# Fitting a nanobody to a CdiI immunity protein

A surface that mixes carboxylates and amides with exposed hydrocarbon poses a double problem: a binder has to cover the nonpolar parts while replacing the water it strips from the polar ones. The largely helical site studied here, on a CdiI immunity protein domain-containing protein from Alteromonadales, was such a surface. All structures and binding outcomes below were predicted, not measured.

Target sequence, possibly one domain of the protein: MNRLQALNEIINFGSNLELAAIRIHEFPFDTDEELITINRHHVEKVLKMFISGEISDEQVEQWANFIEGREDLNYDVFGNLIYILANPVLEGKLSISKARKFLDAI

Starting nanobody: QVQLQESGGGLVQPGGSLRLSCSASGSNFFIFKMGWYRQALGKQRELVANINGERLKTYIDSVKGRFTISRDNAKNMVYLQMNSLKPEDTAVYFCNAQAFNFRDFGKSVDYWGQGTQVTVSS

Co-folded model of the target and the binder:
Amino acid sequence: MNRLQALNEIINFGSNLELAAIRIHEFPFDTDEELITINRHHVEKVLKMFISGEISDEQVEQWANFIEGREDLNYDVFGNLIYILANPVLEGKLSISKARKFLDAI
Amino acid sequence: QVQLQESGGGLVQPGGSLRLSCSASGSNFFIFKMGWYRQALGKQRELVANINGERLKTYIDSVKGRFTISRDNAKNMVYLQMNSLKPEDTAVYFCNAQAFNFRDFGKSVDYWGQGTQVTVSS
């Protein structure tokens, strides 16, 4: 599994996520190259997984923190939303009603 | 696993400065969102500042312009430069590390130091 594959598995909550989570430690975030742009599909999938109960609010927070912490990911289009999801201490705990509102706005 | 140890607390007069340090031991320091929290007597622990990656810094409004968070990934260190200190900054300050848990996918893993006392009084 290479860097691009590991990043894609993590940002998509993919089926090979356990292996990707191990492999991503081999690829520091300090590269100058942006490899993946976070798009509407990535964000929509995560919010829908939370609403369905497939993932917890804590898992959404950690997904958002992962994205914000990596320089090889571009999340500018969704910067405000990802900030909110990464900072529940400041912005409030994610709820199903908030997640539905976010889905309607994207 | 990571272990955190704070230092640099102490007694200082209003308007003074302190620099807190947090030493992290363990692997993969670069993956952690690092933070400083504080707890005043009789109050809940509150966020002061976070740093994620090398440059993404977040501060609560009451410390903006006065406090600066920074990290040195080569030395596994996080710092909080505290300027223009006020009596309301008196608290125990805790270093925090938070990461995406690669072994138990999706579970939050928070690591905390033991805290360092900061006292601002005339």
């Amino acid at each position: 599994m290479n860097r691009l594959q590991a990043l894609n598995e993590i940002i998509n909550f993919g089926s090979n996520l356990e292996l990707a989570a191990i492999r991503i430690h081999e690829f520091p975030f300090d590269t100058d190259e942006e490899l993946i742009t976070i798009n509407r599909h990535h964000v929509e999938k995560v919010l829908k997984m939370f609403i369905s109960g497939e993932i917890s609010d804590e898992q959404v927070e950690q997904w958002a923190n992962f994205i914000e912490g990596r320089e090889d990911l571009n999340y500018d289009v969704f910067g405000n939303l990802i900030y909110i999801l990464a900072n529940p201490v400041l912005e409030g705990k994610l709820s199903i009603s908030k997640a539905r509102k976010f889905l309607d706005a994207i | 696993q990571v272990q955190l140890q704070e230092s640099g607390g102490g007694l200082v007069q209003p308007g003074g400065s302190l620099r807190l340090s947090c030493s992290a031991s363990g692997s993969n320091f670069f993956i952690f969102k690092m933070g400083w929290y504080r707890q005043a007597l009789g109050k809940q622990r509150e966020l002061v500042a976070n740093i994620n990656g090398e440059r993404l810094k977040t501060y609560i409004d009451s410390v903006k312009g006065r406090f600066t968070i920074s990290r040195d990934n080569a030395k596994n260190m996080v710092y909080l430069q505290m300027n223009s200190l006020k009596p309301e900054d008196t608290a125990v300050y805790f270093c925090n590390a938070q990461a995406f848990n690669f072994r138990d996918f999706g579970k939050s893993v928070d690591y905390w130091g033991q805290g360092t006392q900061v006292t601002v009084s005339s």

Numbering runs sequentially along each chain, not by an antibody scheme. Every replacement was in the nanobody, and each variant was compared with the parent, the best design up to that point.

## Glu54→Gly/Asn101→Ser/Ser108→Thr

Glu54 in CDR2 rested against target Phe29. In CDR3, Asn101 had no stable partner, while Ser108 hydrogen-bonded to target Glu58 and touched Gln62. Predicted binding was greatly reduced. The variant could not be placed reliably on the target, leaving no contacts to explain the loss.

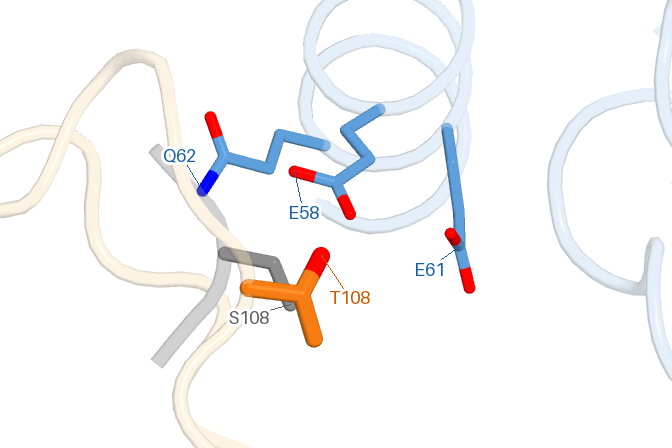
Ser108→Thr, with the old side chain in gray, the new one in orange and target Glu58, Glu61 and Gln62 in blue. In every panel, a dashed line is a polar contact in that particular model; a bond that most other predictions lack is treated as absent in the text.

## Lys33→Arg/Phe100→Tyr/Phe102→Val

Lys33 in CDR1 hydrogen-bonded to target Asn65, Asn87 and the Ala86 backbone. In CDR3, Phe100 lay against target Ile10 and Gln62, and Phe102 against Ile10, Ala21, Ile24 and His25. The variant scored far below the parent. Arg33 gained a salt bridge to target Glu61 but lost the asparagine hydrogen bonds, Tyr100 added target Phe66, and Val102 reached only Ala21. The disrupted polar network and reduced packing may both have contributed.

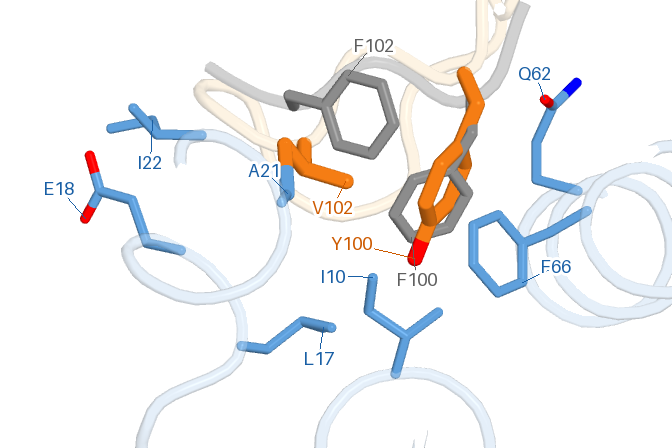
Phe102→Val and Phe100→Tyr near target Ile10, Ala21, Gln62 and Phe66.

## Asn28→Tyr/Gly106→His

Asn28 in CDR1 hydrogen-bonded to target His25, and Gly106 in CDR3 grazed target Glu58 and Gln59. Predicted binding was essentially unchanged, and the parent was kept. Tyr28 touched His25 without the hydrogen bond, suggesting that this bond was dispensable, and His106 found no steady partner.

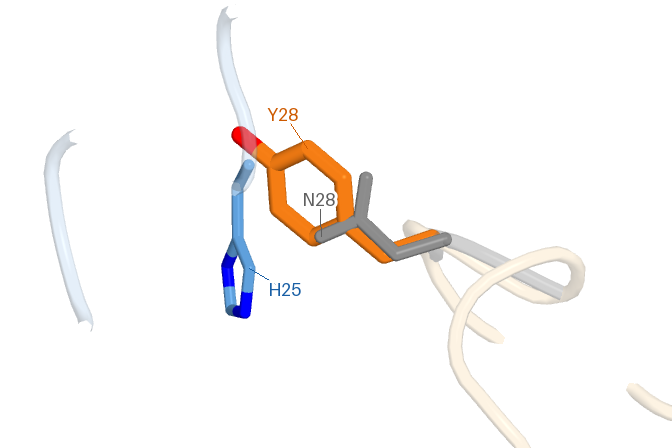
Asn28→Tyr beside target His25.

## Gly53→Asn/Leu56→Met

In CDR2, Gly53 brushed target Gly69 and Leu56 leaned on target Glu68. This variant was expected to be a much weaker binder. Asn53 bonded to the Glu68 backbone and Met56 kept the leucine's contact, but the nanobody lost its hydrogen bonds to target His25 and Glu61. Accommodating a side chain at position 53 may have disturbed the fit elsewhere, although neither replacement was tested alone.

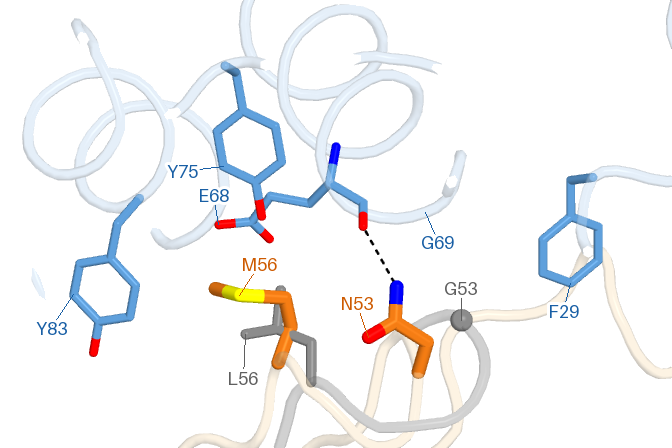
Leu56→Met and Gly53→Asn near target Glu68, Gly69 and Tyr75.

## Asn52→Ile/Gly106→Asp

Asn52 in CDR2 hydrogen-bonded to the backbone of target Asn65, while Gly106 sat at the edge of target Glu58 and Gln59. Predicted binding fell sharply, and no dependable binding arrangement emerged. An isoleucine side chain cannot make that hydrogen bond, and aspartate might repel Glu58, but both explanations remained conjecture.

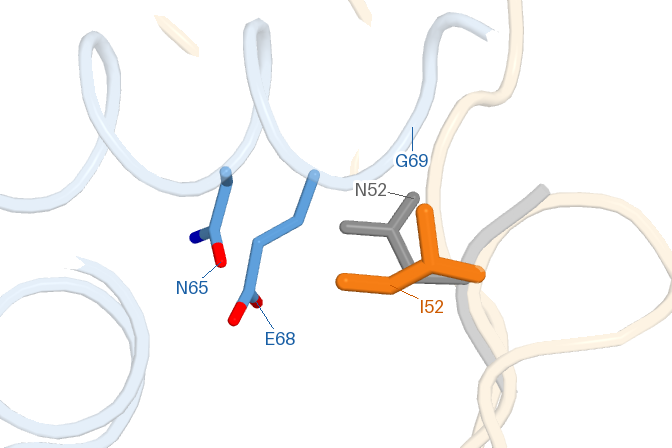
Asn52→Ile, with the variant overlaid on the parent's pose, near target Asn65, Glu68 and Gly69.

## Asn52→Tyr/Glu54→Leu/Phe102→Met

Asn52 held the target Asn65 backbone, Glu54 touched target Phe29, and Phe102 covered the patch around target Ala21. The variant scored below the parent. The nanobody shifted: Tyr52 retained the backbone bond, Leu54 had no steady contact, and Met102 lay among target Ile10, Phe13, Gln62, Trp63 and Phe66. The new packing apparently failed to offset losses that included CDR1 hydrogen bonds to target His25 and Ala86.

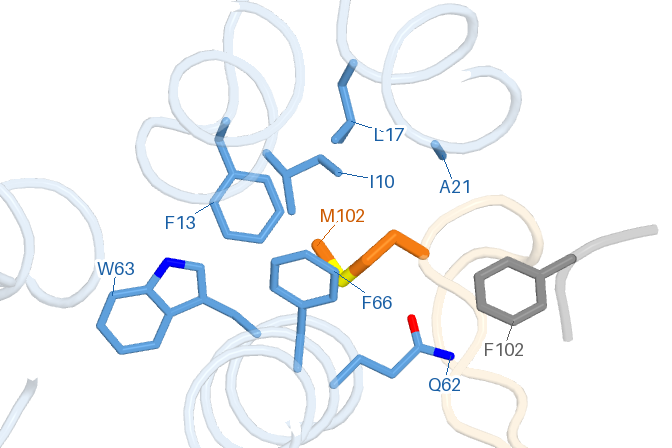
Phe102→Met, with the parent overlaid on the new pose, near target Ile10, Phe13, Trp63 and Phe66.

## Thr58→Asn/Phe102→Tyr/Gly106→Ser

Thr58 in CDR2 only skimmed target Tyr83 and Leu90. Phe102 contacted target Ile10, Ala21, Ile24 and His25, and Gly106 grazed target Glu58 and Gln59. Predicted binding was improved, and this variant became the parent. Asn58 settled against Leu90, Tyr102 kept Ala21 and His25, and Ser106 remained peripheral. Closer contact at position 58, or a hydroxyl suiting a partly exposed ring, could have helped, but their contributions were not separated.

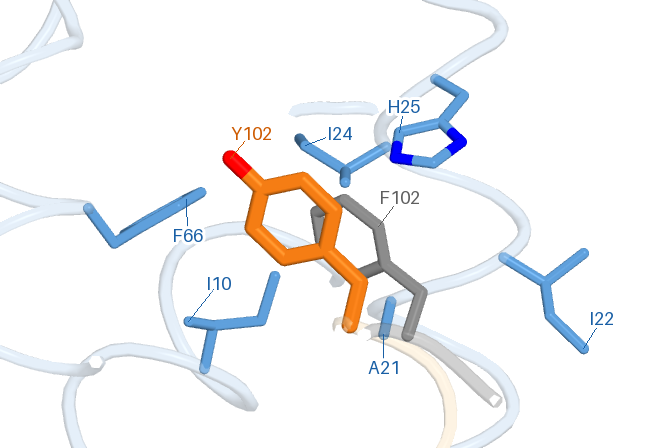
Phe102→Tyr near target Ile10, Ala21, Ile22, Ile24 and His25.

## Leu56→Ser/Phe100→Trp

Leu56 pressed against target Glu68, and Phe100 now lay on target Gln62 and Phe66. The variant scored above the parent and was carried forward. Ser56 hydrogen-bonded to Glu68, while Trp100 kept the phenylalanine's partners. Nanobody Arg55 also gained hydrogen bonds to the backbone of target Arg70 and Leu73. Removing a bulky hydrocarbon from beside a carboxylate may have let CDR2 sit more closely.

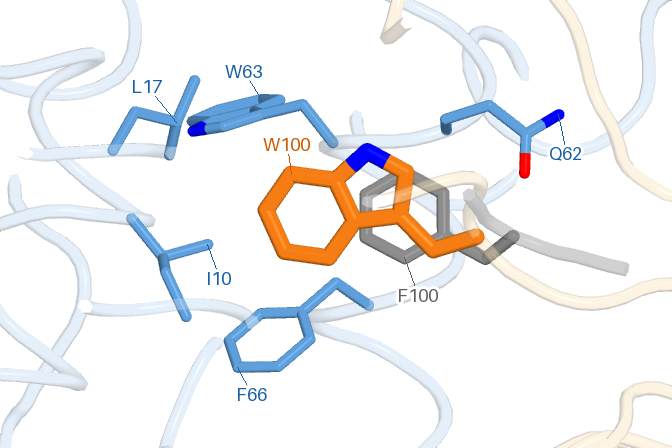
Phe100→Trp near target Ile10, Gln62, Trp63 and Phe66.

## Asn58→Tyr/Phe105→Met

Asn58 contacted target Tyr83 and Leu90, and Phe105 in CDR3 covered target Leu17 and Gln59. A much weaker binder was predicted. Both new side chains nevertheless found extra partners, Tyr58 hydrogen-bonding to target Glu68 and Met105 reaching target Ile10, Phe13 and Trp63. However, nanobody Ser56 lost its bond to Glu68, and Arg55 its bond to target Leu73. The larger residue at 58 may have displaced a better CDR2 arrangement.

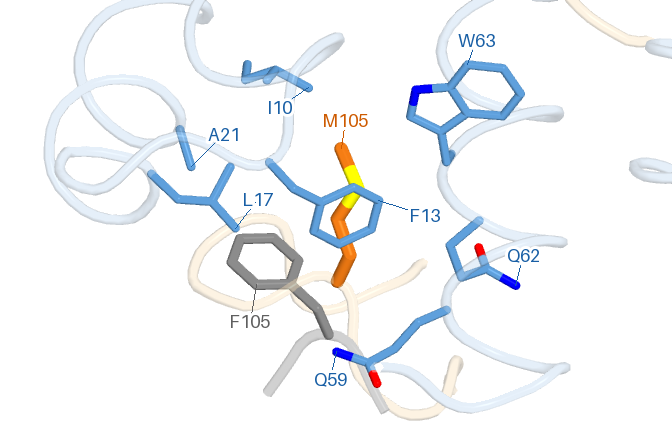
Phe105→Met near target Ile10, Phe13, Leu17, Gln59 and Trp63.

## Glu54→Lys/Trp100→Ser/Phe105→Pro

Glu54 sat near the like charge of target Glu71. Trp100 covered target Gln62 and Phe66, and Phe105 covered Leu17 and Gln59. The variant scored far below the parent. In a shifted pose, Lys54 formed a salt bridge with target Glu34, but Ser100 and Pro105 no longer reached Phe66 and Leu17. Losing that nonpolar cover probably outweighed any electrostatic gain.

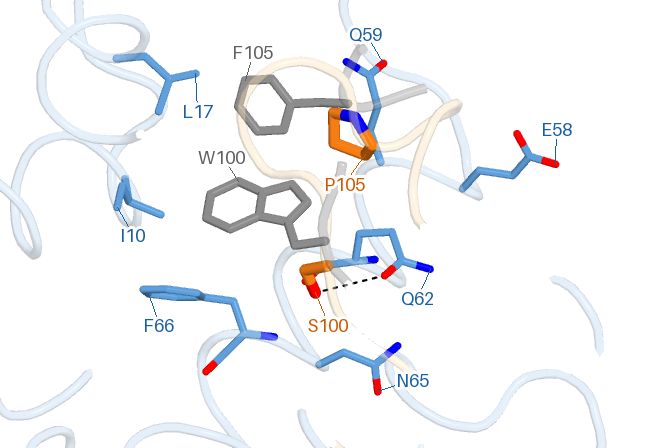
Phe105→Pro and Trp100→Ser near target Leu17, Gln59, Gln62 and Phe66.

## Ser56→Ala/Trp100→Phe

Ser56 hydrogen-bonded to target Glu68, and Trp100 rested on target Gln62 and Phe66. Predicted binding held about level, so the parent stayed. Ala56 touched Glu68, and Phe100 contacted target Gln62 and Asn65. This variant differed from the previous parent only by alanine in place of leucine at 56, yet matched the current one. The earlier gain therefore probably came from a smaller residue there, more than from the serine hydroxyl or the larger ring.

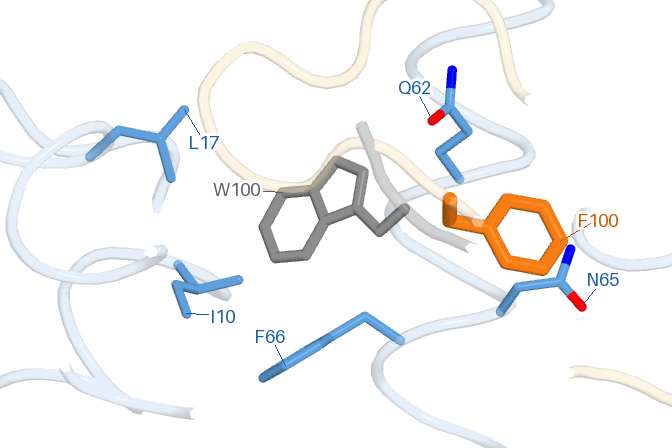
Trp100→Phe near target Gln62, Asn65 and Phe66.

## Phe30→Trp/Ile31→Val/Asn58→Phe

In CDR1, Phe30 met target Phe29 and Ile31 met target His25, while Asn58 lay against target Tyr83 and Leu90. Predicted binding was strongly reduced. Trp30 spread over target His25, Phe27, Pro28 and Phe29, and Val31 kept His25. Phe58 lost Tyr83, and framework Leu47 lost target Val89. Added bulk may have unsettled the fit, though these contacts did not clearly explain so large a drop.

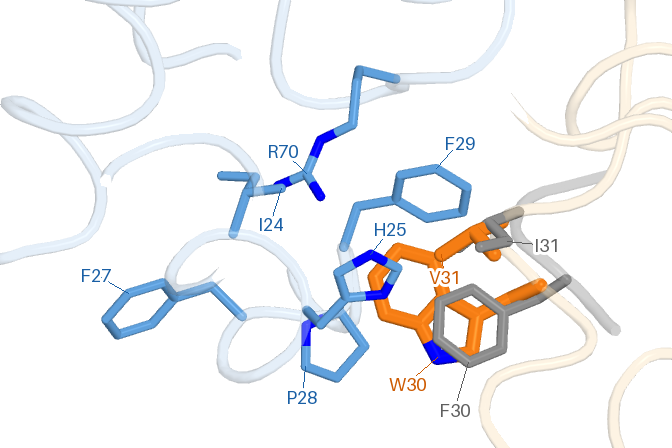
Phe30→Trp and Ile31→Val near target His25, Phe27, Pro28 and Phe29.

## Tyr102→Leu/Ser106→Gly

Tyr102 now lay on target Ala21 and Ile22, and Ser106 lightly touched target Ser56, Glu58 and Gln59. The variant scored about the same as the parent and was not adopted. Leu102 only brushed Ala21, and Gly106 stayed marginal. Neither the tyrosine ring nor the serine hydroxyl seemed essential in this background.

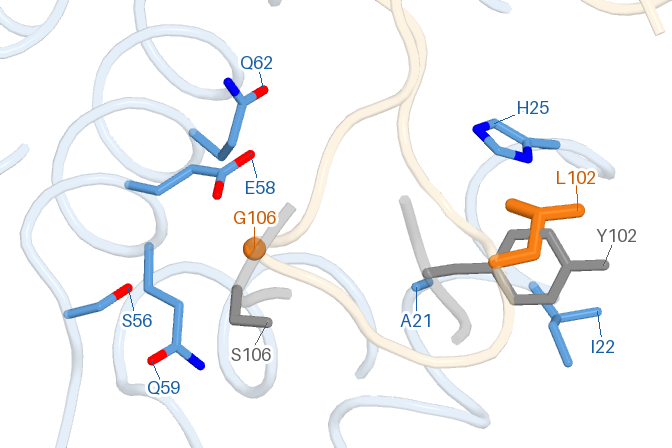
Tyr102→Leu and Ser106→Gly near target Ala21, Ile22, Glu58 and Gln59.

## Lys33→Asn/Asn58→Gly/Tyr102→Gln

Lys33 linked target Asn65, Asn87 and the Ala86 backbone. Asn58 touched target Tyr83 and Leu90, and Tyr102 touched Ala21 and Ile22. This was expected to be a far weaker binder. Asn33 bonded only to Asn65, Gly58 made little contact, and Gln102 hydrogen-bonded to target His25. Nanobody Arg55 also lost its backbone partners. The shorter residues at 33 and 58 probably could not hold the region around target Asn87.

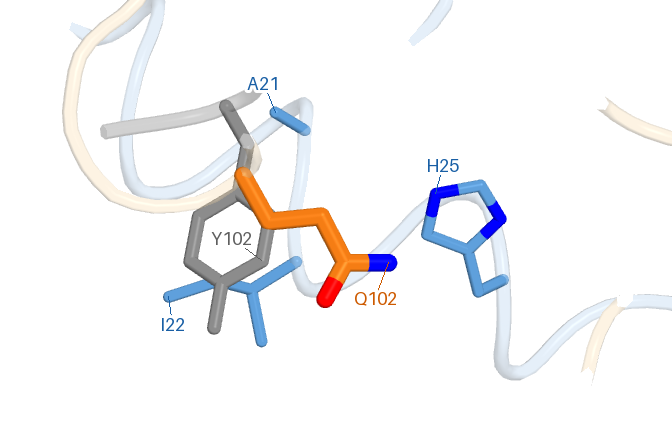
Tyr102→Gln near target Ala21, Ile22 and His25.

## Asn52→Phe/Gln98→Gly/Tyr102→Leu

Asn52 bonded to the target Asn65 backbone and touched Glu68. Gln98 in CDR3 grazed target Glu61, Gln62 and Asn65, and Tyr102 covered target Ala21 and Ile22. Predicted binding dropped steeply. Phe52 lay against target Asn65 and Gly69 without a hydrogen bond, Gly98 had no stable contact, and Leu102 met target Ala21 and Phe66. Since Leu102 had been tolerated before, the lost bond or a loop loosened by glycine was the likelier cause.

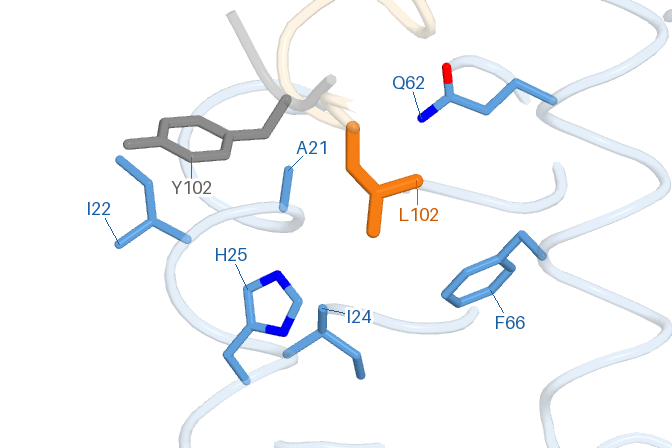
Tyr102→Leu near target Ala21, Ile22, His25 and Phe66.

## Phe30→Ile/Gln98→Phe/Ser106→Asp

Phe30 rested on target Phe29. Gln98 made only light contact around target Glu61, as did Ser106 around target Glu58. The variant scored below the parent. Ile30 kept Phe29, Phe98 pressed against target Glu61 and Asn65, and Asp106 remained peripheral. Covering a carboxylate with a nonpolar ring, or adding negative charge near Glu58, may have been costly.

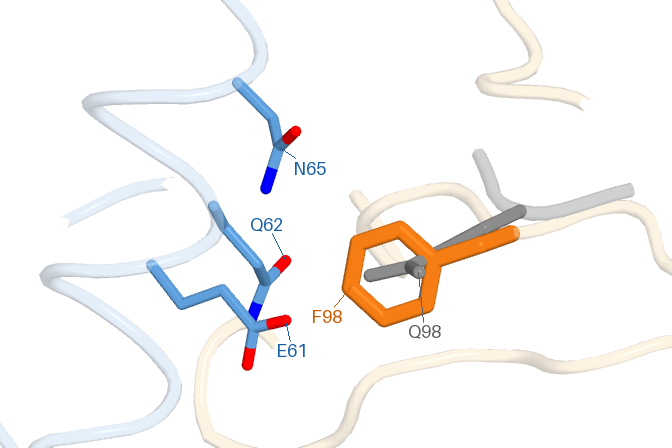
Gln98→Phe near target Glu61, Gln62 and Asn65.

## Arg55→Leu/Gln98→Asn/Tyr102→Thr

Arg55 in CDR2 bonded to the backbone of target Arg70 and Leu73 and lay against Tyr75. Gln98 skimmed target Glu61, Gln62 and Asn65, and Tyr102 contacted Ala21 and Ile22. Predicted binding was much reduced. Leu55 merely grazed target Glu71, Asn98 bonded to Gln62, and Thr102 had no steady partner. CDR1 contacts also rearranged. Leucine's inability to donate side-chain hydrogen bonds plausibly accounted for part of the loss.

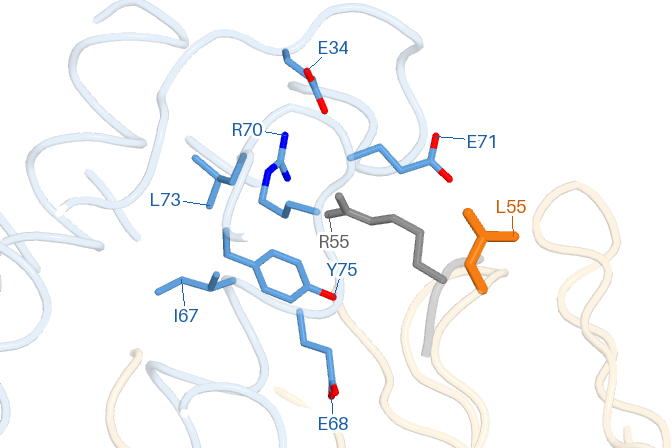
Arg55→Leu near target Arg70, Glu71, Leu73 and Tyr75.

## Arg55→Asp/Phe105→Arg

Arg55 held the target loop at Arg70 and Leu73, while Phe105 covered target Leu17 and Gln59. The variant scored far below the parent, and its placement was too uncertain to assign contacts. Aspartate may have been repelled near target Glu71, and charged arginine was probably a poor partner for Leu17.

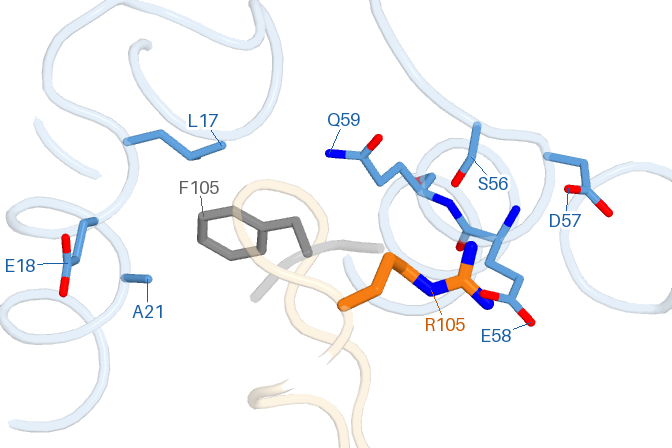
Phe105→Arg, with the variant overlaid on the parent's pose, near target Leu17, Glu18, Glu58 and Gln59.

## The resulting nanobody

The best design carried Leu56→Ser/Thr58→Asn/Phe100→Trp/Phe102→Tyr/Gly106→Ser. It was expected to be a much stronger binder than the starting nanobody, and its interface was modelled with confidence.

Final sequence: QVQLQESGGGLVQPGGSLRLSCSASGSNFFIFKMGWYRQALGKQRELVANINGERSKNYIDSVKGRFTISRDNAKNMVYLQMNSLKPEDTAVYFCNAQAWNYRDFSKSVDYWGQGTQVTVSS

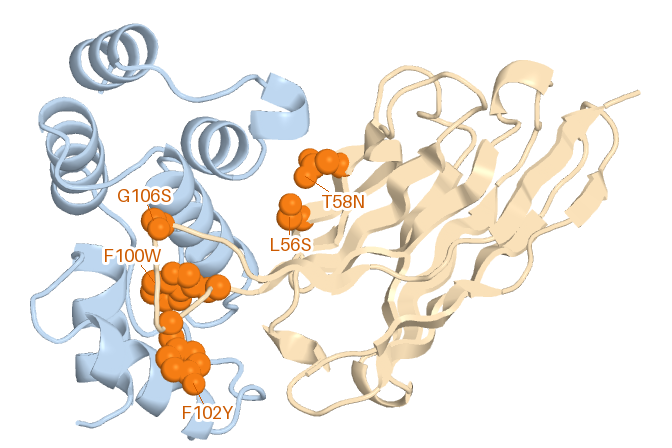
The final complex, with the target in pale blue, the nanobody in pale orange and side chains that differ from the start as orange spheres.

## What this target wants from a binder

The predictions favored a polar core of well-placed hydrogen-bond donors: Lys33 reaching target Asn65, Ala86 and Asn87, Asn52 on the target Asn65 backbone, and Arg55 on the backbone of target Arg70 and Leu73. Every variant that replaced one of these scored lower, though always with other changes present.

The clearest predicted preference was for a small residue, serine or alanine, at nanobody position 56 beside target Glu68. Asn58 appeared to suit target Tyr83 and Leu90, whereas variants with an aromatic residue or glycine there fared poorly.

In CDR3, the predictions favored phenylalanine or tryptophan at 100, over target Gln62, and phenylalanine at 105, over target Leu17. Position 102 accepted tyrosine or leucine, and 106 serine or glycine.

The predictions argued against added bulk in CDR2, stripping the rings from positions 100 and 105, and new acidic residues near the target's glutamates. Extra contacts alone were a poor guide, since variants that gained salt bridges or broader packing while giving up established hydrogen bonds repeatedly scored below their parents.